# Side-chain swaps in a minibinder against a viral DUF7213 domain-containing protein

The target was a viral DUF7213 domain-containing protein: MTEDILTRKREAHRRLALLVQELTEIHYEENPDEEVGSTEIPTAWVLCVGYEAMSNDPIFRGTNGPVIMFPKDDQLPGWKVTGILSECMSGMDSDRE

The starting minibinder was: SKKRRPGFRIYRRILENLDDPEEIVEELLEEYDPKIVLAVTILAALSSYDPEVKSKLIEIAERVLERIEQ

Co-folded model of the target and the binder:
């Protein structure tokens, strides 16, 4: 019911937090020359998932579907979500030049 | 030379052991500088939007602070 769904969502977000830590540790193992503070931790993230399904549209075959965002703890404030996405897009624009 | 980036490991171990605050505090303070543990735990609590997790992180931070003040 509603409490069961909330519990499952919180547990899923806790597992996601552990994966974020693990990926961060791997990143710095691969990049030992990058400097990082001894108290540095990830404090904000957004998982963006794209979905696809086969189309029954006779004119267009292929895939179409939504993009869904899963912000940290399901509650990360929108201004932090926007900030993260904006920084990611800035990096992509630099690479395209 | 060992444990060059302790914040990530401290944070992960706390998250893995939220139900055992006395034990995780004892374990972390055997391995890490208490000031680093405190700073990481406070930052984790401030960035948590899960009230249950936040409450446990605050409890951990309080226990670490008590050990520093002795």
């Amino acid at each position: 019911m509603t409490e069961d769904i909330l519990t499952r969502k919180r547990e899923a977000h806790r597992r996601l937090a552990l994966l974020v830590q693990e990926l961060t540790e791997i990143h710095y193992e691969e990049n030992p020359d990058e400097e990082v503070g001894s108290t540095e931790i990830p404090t904000a993230w957004v998982l963006c998932v794209g979905y696809e399904a086969m189309s029954n549209d006779p004119i267009f075959r292929g895939t179409n579907g939504p993009v869904i965002m899963f912000p940290k703890d399901d509650q990360l404030p929108g201004w932090k979500v926007t900030g993260i996405l904006s920084e990611c897009m800035s990096g992509m624009d630099s690479d395209r030049e | 030379s060992k444990k060059r980036r302790p914040g990530f490991r401290i944070y992960r171990r706390i998250l893995e052991n939220l139900d055992d605050p006395e034990e995780i505090v004892e374990e972390l303070l055997e391995e890490y500088d208490p000031k680093i543990v405190l700073a990481v735990t406070i930052l984790a609590a401030l960035s948590s939007y899960d009230p249950e997790v936040k409450s446990k992180l605050i409890e951990i931070a309080e226990r670490v602070l008590e050990r520093i003040e002795q």

All structures and outcomes here were computed, and none was confirmed by experiment.

(1) The first candidate changed binder leucine 15 to tryptophan and valine 40 to serine. In silico, its affinity fell far below that of the starting design, which remained the baseline. Leu15 had rested against target Leu18, and Val40 against target Thr39 and Ile41. The candidate could not be placed reliably on the target, so crowding by the large ring and loss of nonpolar contact with serine were only possible explanations.

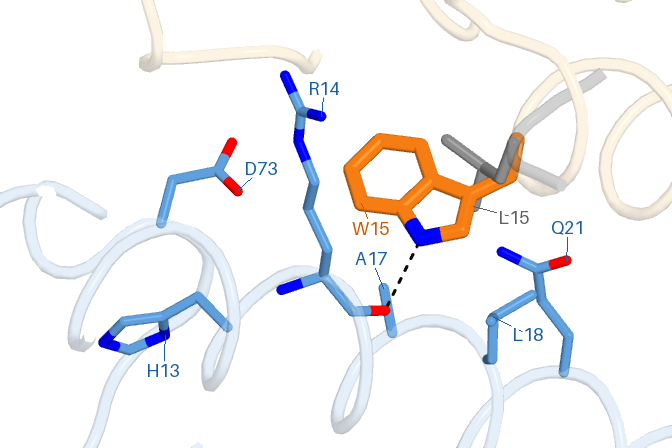
Binder leucine 15 to tryptophan near target Arg14, Ala17 and Leu18, with the old side chain gray, the new one orange and target residues blue. Each close-up shows one of several predicted models, with close polar atoms joined by dashes; the text counts only contacts that most of the models share.

(2) Swapping glycine 7 to isoleucine and valine 53 to glutamate in the binder was expected to lower affinity, and the baseline stood. Gly7 had formed a backbone-to-backbone hydrogen bond with target Ser38, while Val53 had touched target Arg14. No dependable model of the new complex emerged. A branched side chain may have obstructed the close approach that glycine allowed, although this pair could not establish that.

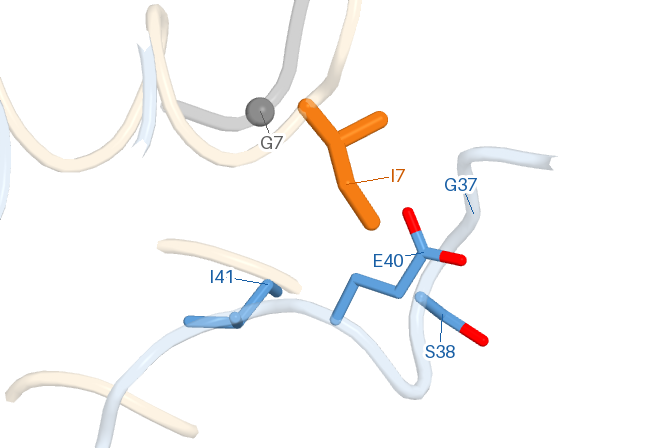
Binder glycine 7 to isoleucine beside target Gly37, Ser38, Glu40 and Ile41.

(3) Binder leucine 43 to valine with aspartate 50 to lysine was a probable large impairment, and neither swap was kept. Leu43 had lain against target Ile41 and Thr43, and Asp50 had touched target Arg10 and formed a salt bridge with target Arg14. The new binding geometry was uncertain, but valine has less reach than leucine, and lysine would bring positive charge toward two arginines.

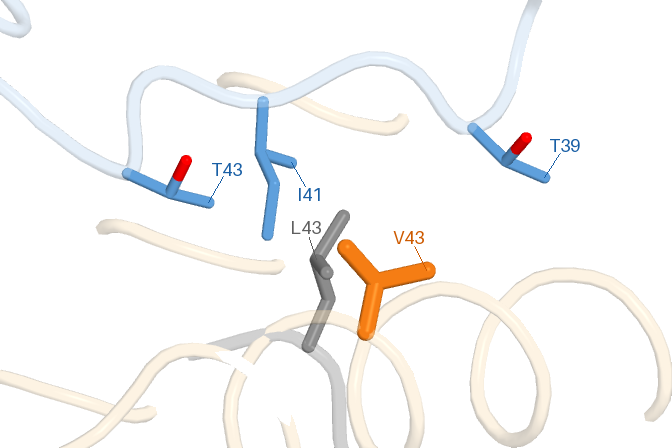
Binder leucine 43 to valine with target Thr39, Ile41 and Thr43.

(4) With binder phenylalanine 8 changed to glutamine and serine 47 to glutamine, computed affinity was on par with the baseline, which was retained. Phe8 had spanned target Thr24, Tyr28, Val36, Glu40, Ile41 and Pro42. Gln8 touched target Tyr28 and Gln21, with a backbone hydrogen bond to the latter. Gln47 preserved serine's contacts and added a hydrogen bond to target Lys80. The new bonds may have offset lost packing, or the ring may have contributed little.

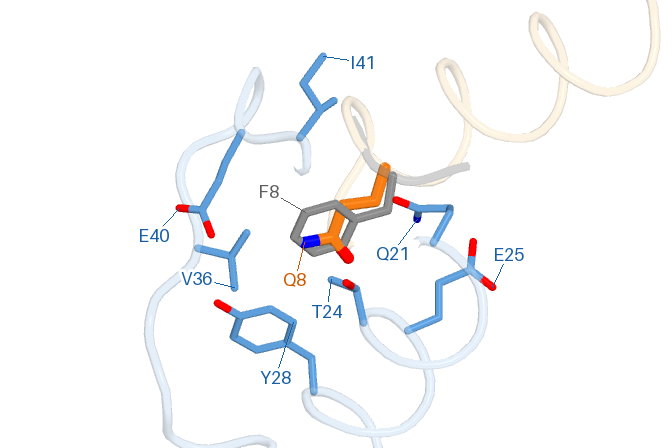
Binder phenylalanine 8 to glutamine among target Gln21, Thr24, Tyr28 and Val36.

(5) Changing binder tyrosine 49 to glutamine and aspartate 50 to glycine was predicted to lower affinity sharply, so the baseline held. Tyr49 had nestled against target Asp73, Gln75, Leu76 and Pro77 and hydrogen-bonded to target Lys80, while Asp50 had paired with target Arg14. The candidate had no trustworthy placement. Stripping a ring and a charge from one loop, while making it more flexible, plausibly undid an anchor.

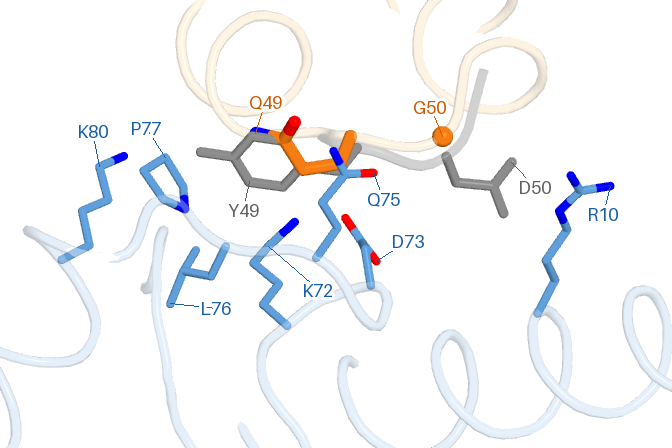
Binder tyrosine 49 to glutamine and aspartate 50 to glycine near target Arg10, Asp73, Leu76 and Lys80.

(6) Binder proline 6 to glutamate with tyrosine 49 to phenylalanine was a probable impairment and was set aside. Glu6 only grazed target Ser38, against which proline had packed. Phe49 kept tyrosine's other contacts but, lacking the hydroxyl, lost the hydrogen bond to target Lys80. Either loss could have been responsible, and new contacts from binder Arg5 and Phe8 did not compensate.

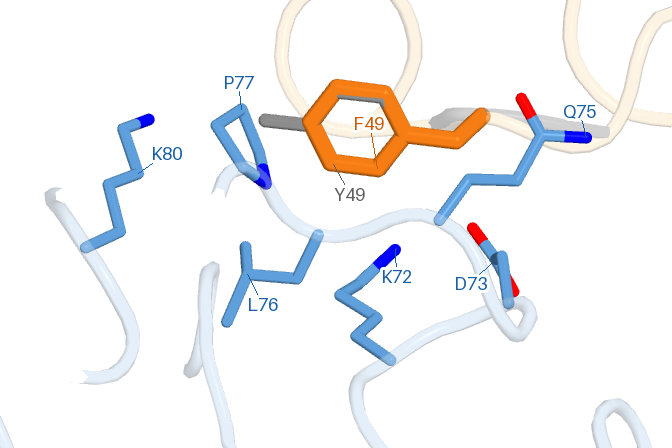
Binder tyrosine 49 to phenylalanine with target Asp73, Gln75, Leu76, Pro77 and Lys80.

(7) The next candidate changed binder phenylalanine 8 to leucine and arginine 13 to glutamate. Its modelled affinity improved, and it became the baseline. Leu8 sat against target Gln21, Thr24 and Tyr28, with a backbone hydrogen bond to Gln21. Binder Arg4 gained a hydrogen bond to the backbone of target Pro32, while binder Tyr11 lost touch with target Gln21. Position 13 had no lasting contact before or after. Leucine may have seated the first helix better, but an indirect effect of the charge reversal remained possible.

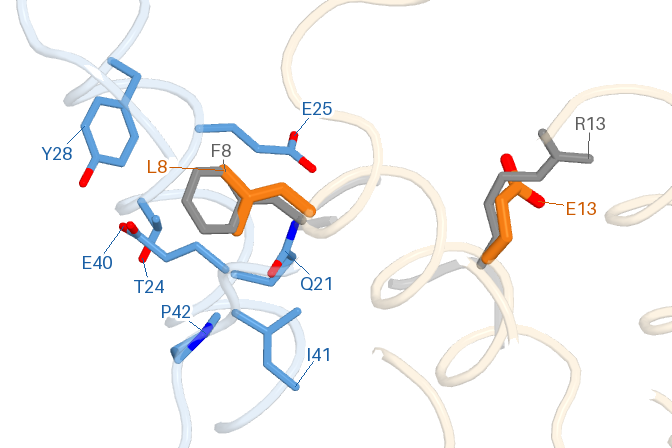
Binder phenylalanine 8 to leucine and arginine 13 to glutamate, shown with target Gln21, Thr24 and Tyr28.

(8) Swapping binder lysine 3 to glutamate and arginine 5 to methionine was expected to raise affinity, and both were carried forward. Position 3 made no consistent contact in either form. Met5 gave up arginine's hydrogen bond to the backbone of target Tyr28, but still lay against target Tyr28 and Val36 and also reached Glu25. Binder Arg4 now touched target Tyr28 and bonded to its backbone and that of target Asn31. The loop seemed to have divided the work, with Met5 packing and Arg4 supplying hydrogen bonds.

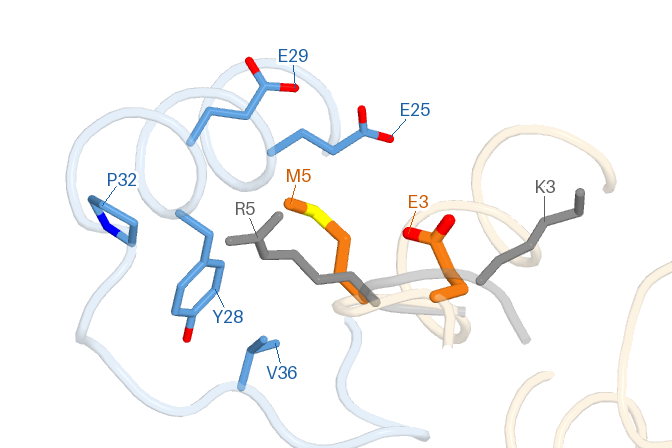
Binder arginine 5 to methionine and lysine 3 to glutamate, shown with target Glu25, Tyr28 and Val36.

(9) Binder proline 6 to leucine, made alone, was a probable impairment and was dropped. Leucine scarcely reached target Ser38, which proline had contacted. The losses spread, as binder Met5, Ile36 and Val40 parted from target Val36, Ser38 and Ile41, respectively. Proline's rigid ring probably held the start of the first helix in a shape that helped other residues fit.

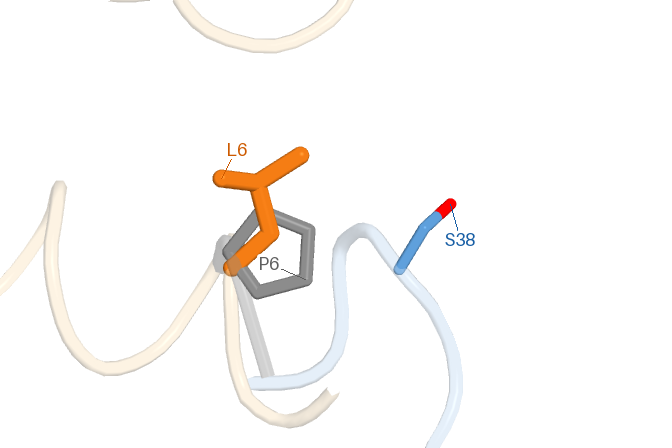
Binder proline 6 to leucine beside target Ser38.

(10) In silico, changing binder leucine 18 to phenylalanine left affinity level with the baseline, so leucine stayed. Both side chains merely brushed target Arg14 from the loop after the first helix. Binder Asp50 gained a salt bridge to target Arg10, and binder Glu52 came against the same arginine, without evident benefit. This peripheral position appeared to tolerate a ring without using it.

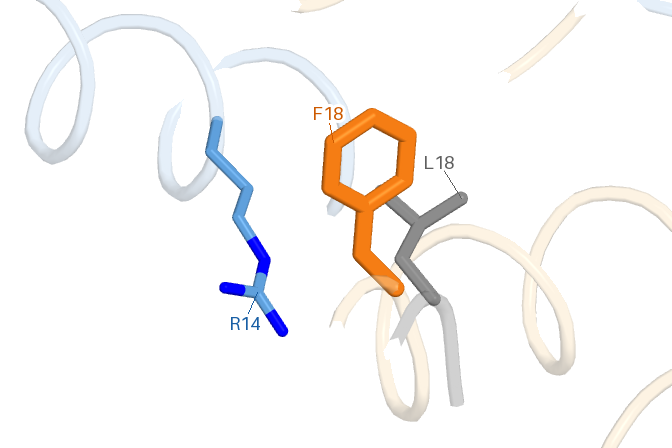
Binder leucine 18 to phenylalanine beside target Arg14.

(11) Changing binder methionine 5 to tryptophan and arginine 9 to tyrosine was predicted to weaken binding, and the baseline was unchanged. Trp5 retained methionine's contacts and added target Glu29, but binder Arg4 no longer packed against target Tyr28 and Val36. Arg9 had formed salt bridges with target Glu25 and Glu29, whereas Tyr9 only skimmed target Gln21 and Glu25. Lost charge pairing and displacement of Arg4 were both plausible causes.

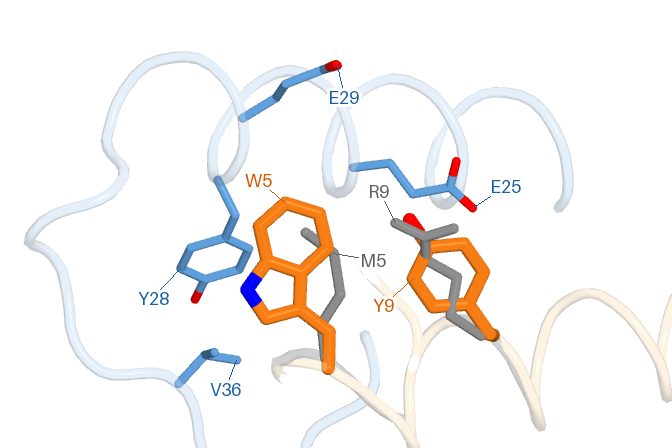
Binder methionine 5 to tryptophan and arginine 9 to tyrosine near target Glu25, Tyr28, Glu29 and Val36.

(12) Binder valine 53 to glutamate, this time alone, was a probable improvement and became the baseline. Valine, in the fourth helix, had by now hardly reached target Arg14, but glutamate formed a salt bridge with it. Binder Asp50 also gained a salt bridge to target Arg10, and binder Arg9 settled against target Glu25. These gains apparently outweighed the like charge of nearby target Asp73. The result cast suspicion on Ile7 in the second candidate, although the surrounding sequence had since changed.

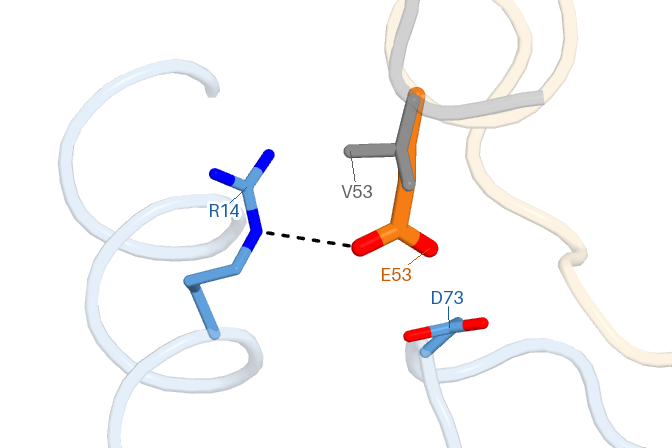
Binder valine 53 to glutamate with target Arg14 and Asp73.

(13) With binder arginine 12 changed to tyrosine and leucine 15 to glutamine, computed affinity declined steeply, and the pair was discarded. Tyr12 touched target Leu18 and Gln21 but lost arginine's salt bridge to target Glu25. Gln15 made no stable contact where leucine had covered target Arg14 and Leu18. Binder Leu8 also lost its hydrogen bond to target Gln21 and its contact with target Tyr28. The first helix may have shifted, at a cost that a new salt bridge from binder Glu16 to target Arg14 did not repay.

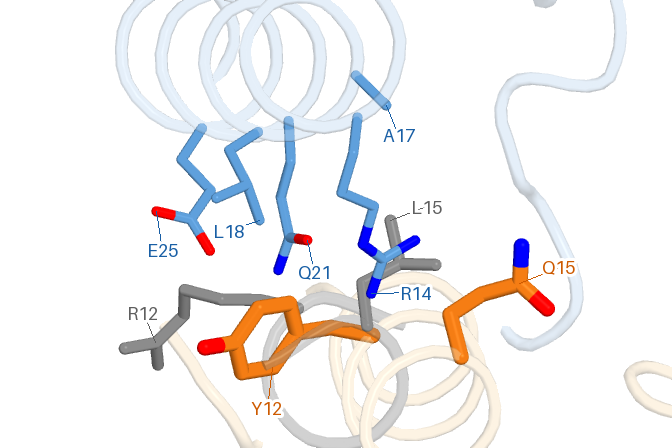
Binder arginine 12 to tyrosine and leucine 15 to glutamine near target Arg14, Leu18, Gln21 and Glu25.

(14) Swapping binder tyrosine 11 to isoleucine was expected to reduce affinity, so tyrosine was retained. Ile11 still met target Gln21 and Ile41 but no longer reached target Pro42. Binder Arg12 also lost contact with target Gln21, as did binder Asp50 with target Arg10. The long aromatic side chain likely bridged the target's helix and loop better than a short, branched one could.

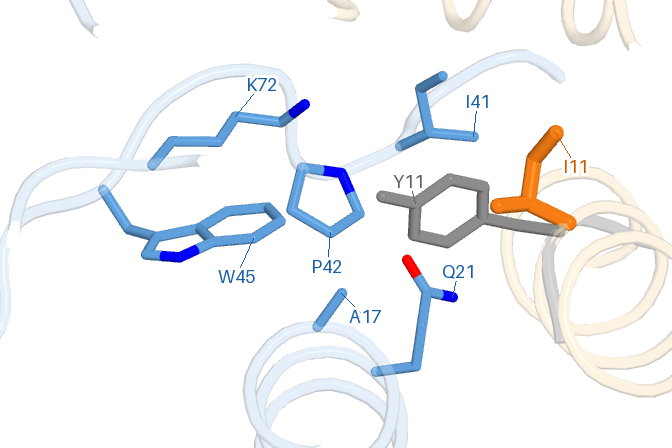
Binder tyrosine 11 to isoleucine among target Gln21, Ile41, Pro42 and Trp45.

(15) Binder arginine 9 to valine with glutamate 53 to valine was a probable impairment and was not adopted. Val9 lost the salt bridges to target Glu25 and Glu29, and Val53 lost the one to target Arg14. Valine could supply neither the charge nor the reach. Because the second swap undid an earlier gain, the cost of removing Arg9 could not be separated out.

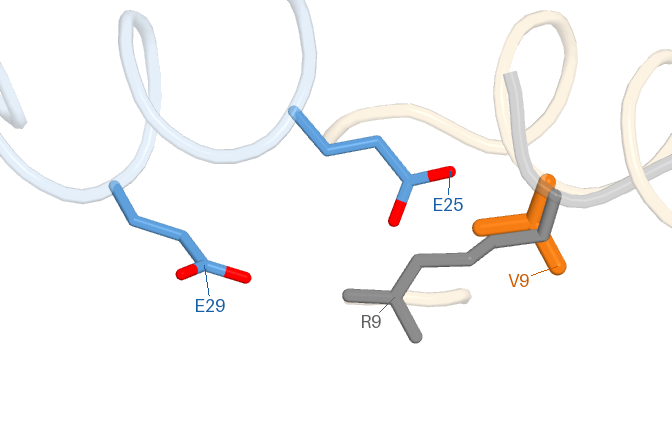
Binder arginine 9 to valine beside target Glu25 and Glu29.

(16) After binder valine 64 was changed to isoleucine, modelled affinity was about the same, and the baseline kept its valine. Neither residue made lasting contact with the target from this part of the fourth helix, so one extra carbon presumably had little to influence.

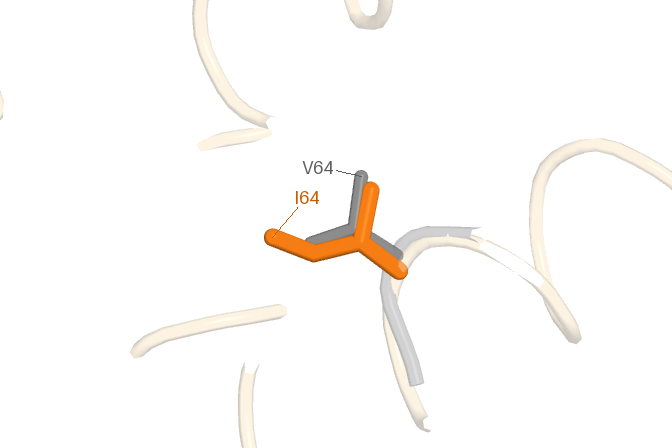
Binder valine 64 to isoleucine, with no target residue close enough to be drawn.

(17) Changing binder methionine 5 to arginine and arginine 9 to glutamate was predicted to lower affinity greatly, and neither swap was kept. Arg5 regained its hydrogen bond to the backbone of target Tyr28, while binder Arg4 lost its hold on target Tyr28 and Asn31, suggesting that the two arginines competed. Glu9 lost the salt bridges to target Glu25 and Glu29 and may have been repelled by them. Each swap's share of the decline was unresolved.

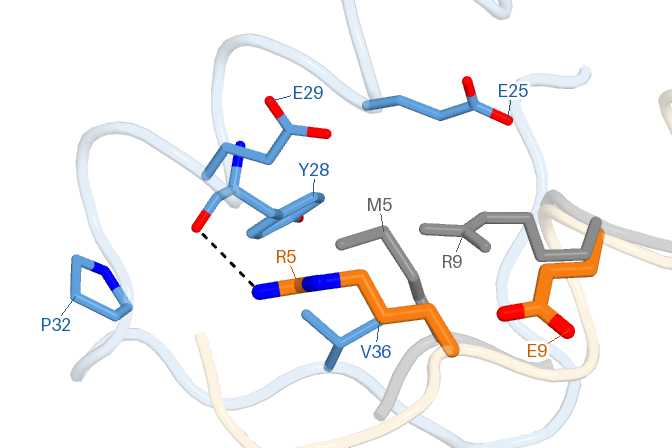
Binder methionine 5 to arginine and arginine 9 to glutamate near target Glu25, Tyr28 and Glu29.

The best design overall was the twelfth candidate, which was predicted to bind far better than the start and had a confidently modelled interface. It carried lysine 3 to glutamate, arginine 5 to methionine, phenylalanine 8 to leucine, arginine 13 to glutamate and valine 53 to glutamate.

Its sequence was: SKERMPGLRIYREILENLDDPEEIVEELLEEYDPKIVLAVTILAALSSYDPEEKSKLIEIAERVLERIEQ

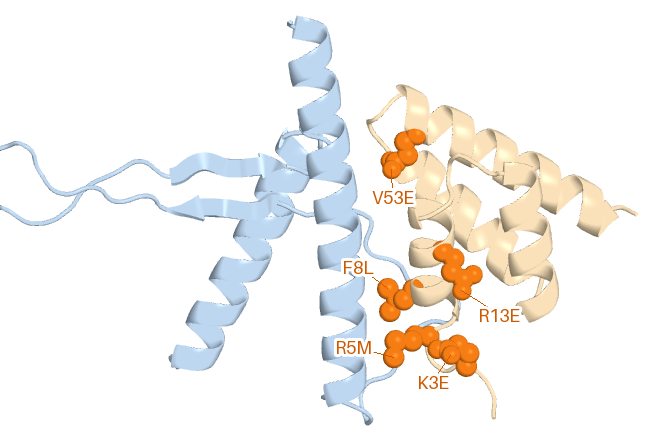
The whole final complex, with the target pale blue, the binder pale orange and the side chains that differ from the start as orange spheres.

The predictions favored a binder that matched two oppositely charged patches on the target. Binder Arg9 and Arg12 faced the acidic target Glu25 and Glu29, while binder Asp50, Glu52 and Glu53 faced the basic target Arg10 and Arg14. Among these, only the benefit of Glu53 was shown by a single swap.

Around target Tyr28, the favored arrangement combined medium-sized nonpolar side chains at binder positions 5 and 8 with an Arg4 free to bond to the target's backbone. Single swaps supported keeping the binder's rigid Pro6 against target Ser38 and its aromatic Tyr11 against target Ile41 and Pro42. Paired swaps suggested, less directly, that the binder benefited from a tiny Gly7, from nonpolar Leu15, Val40 and Leu43, and from a Tyr49 whose hydroxyl could reach target Lys80.

The predictions disfavored candidates that removed or reversed the matched charges, made binder positions 15 or 40 polar, replaced Pro6 or Gly7, or displaced Arg4. Extra bulk at binder positions 18 and 64, at the edge of the interface or away from it, brought no predicted gain.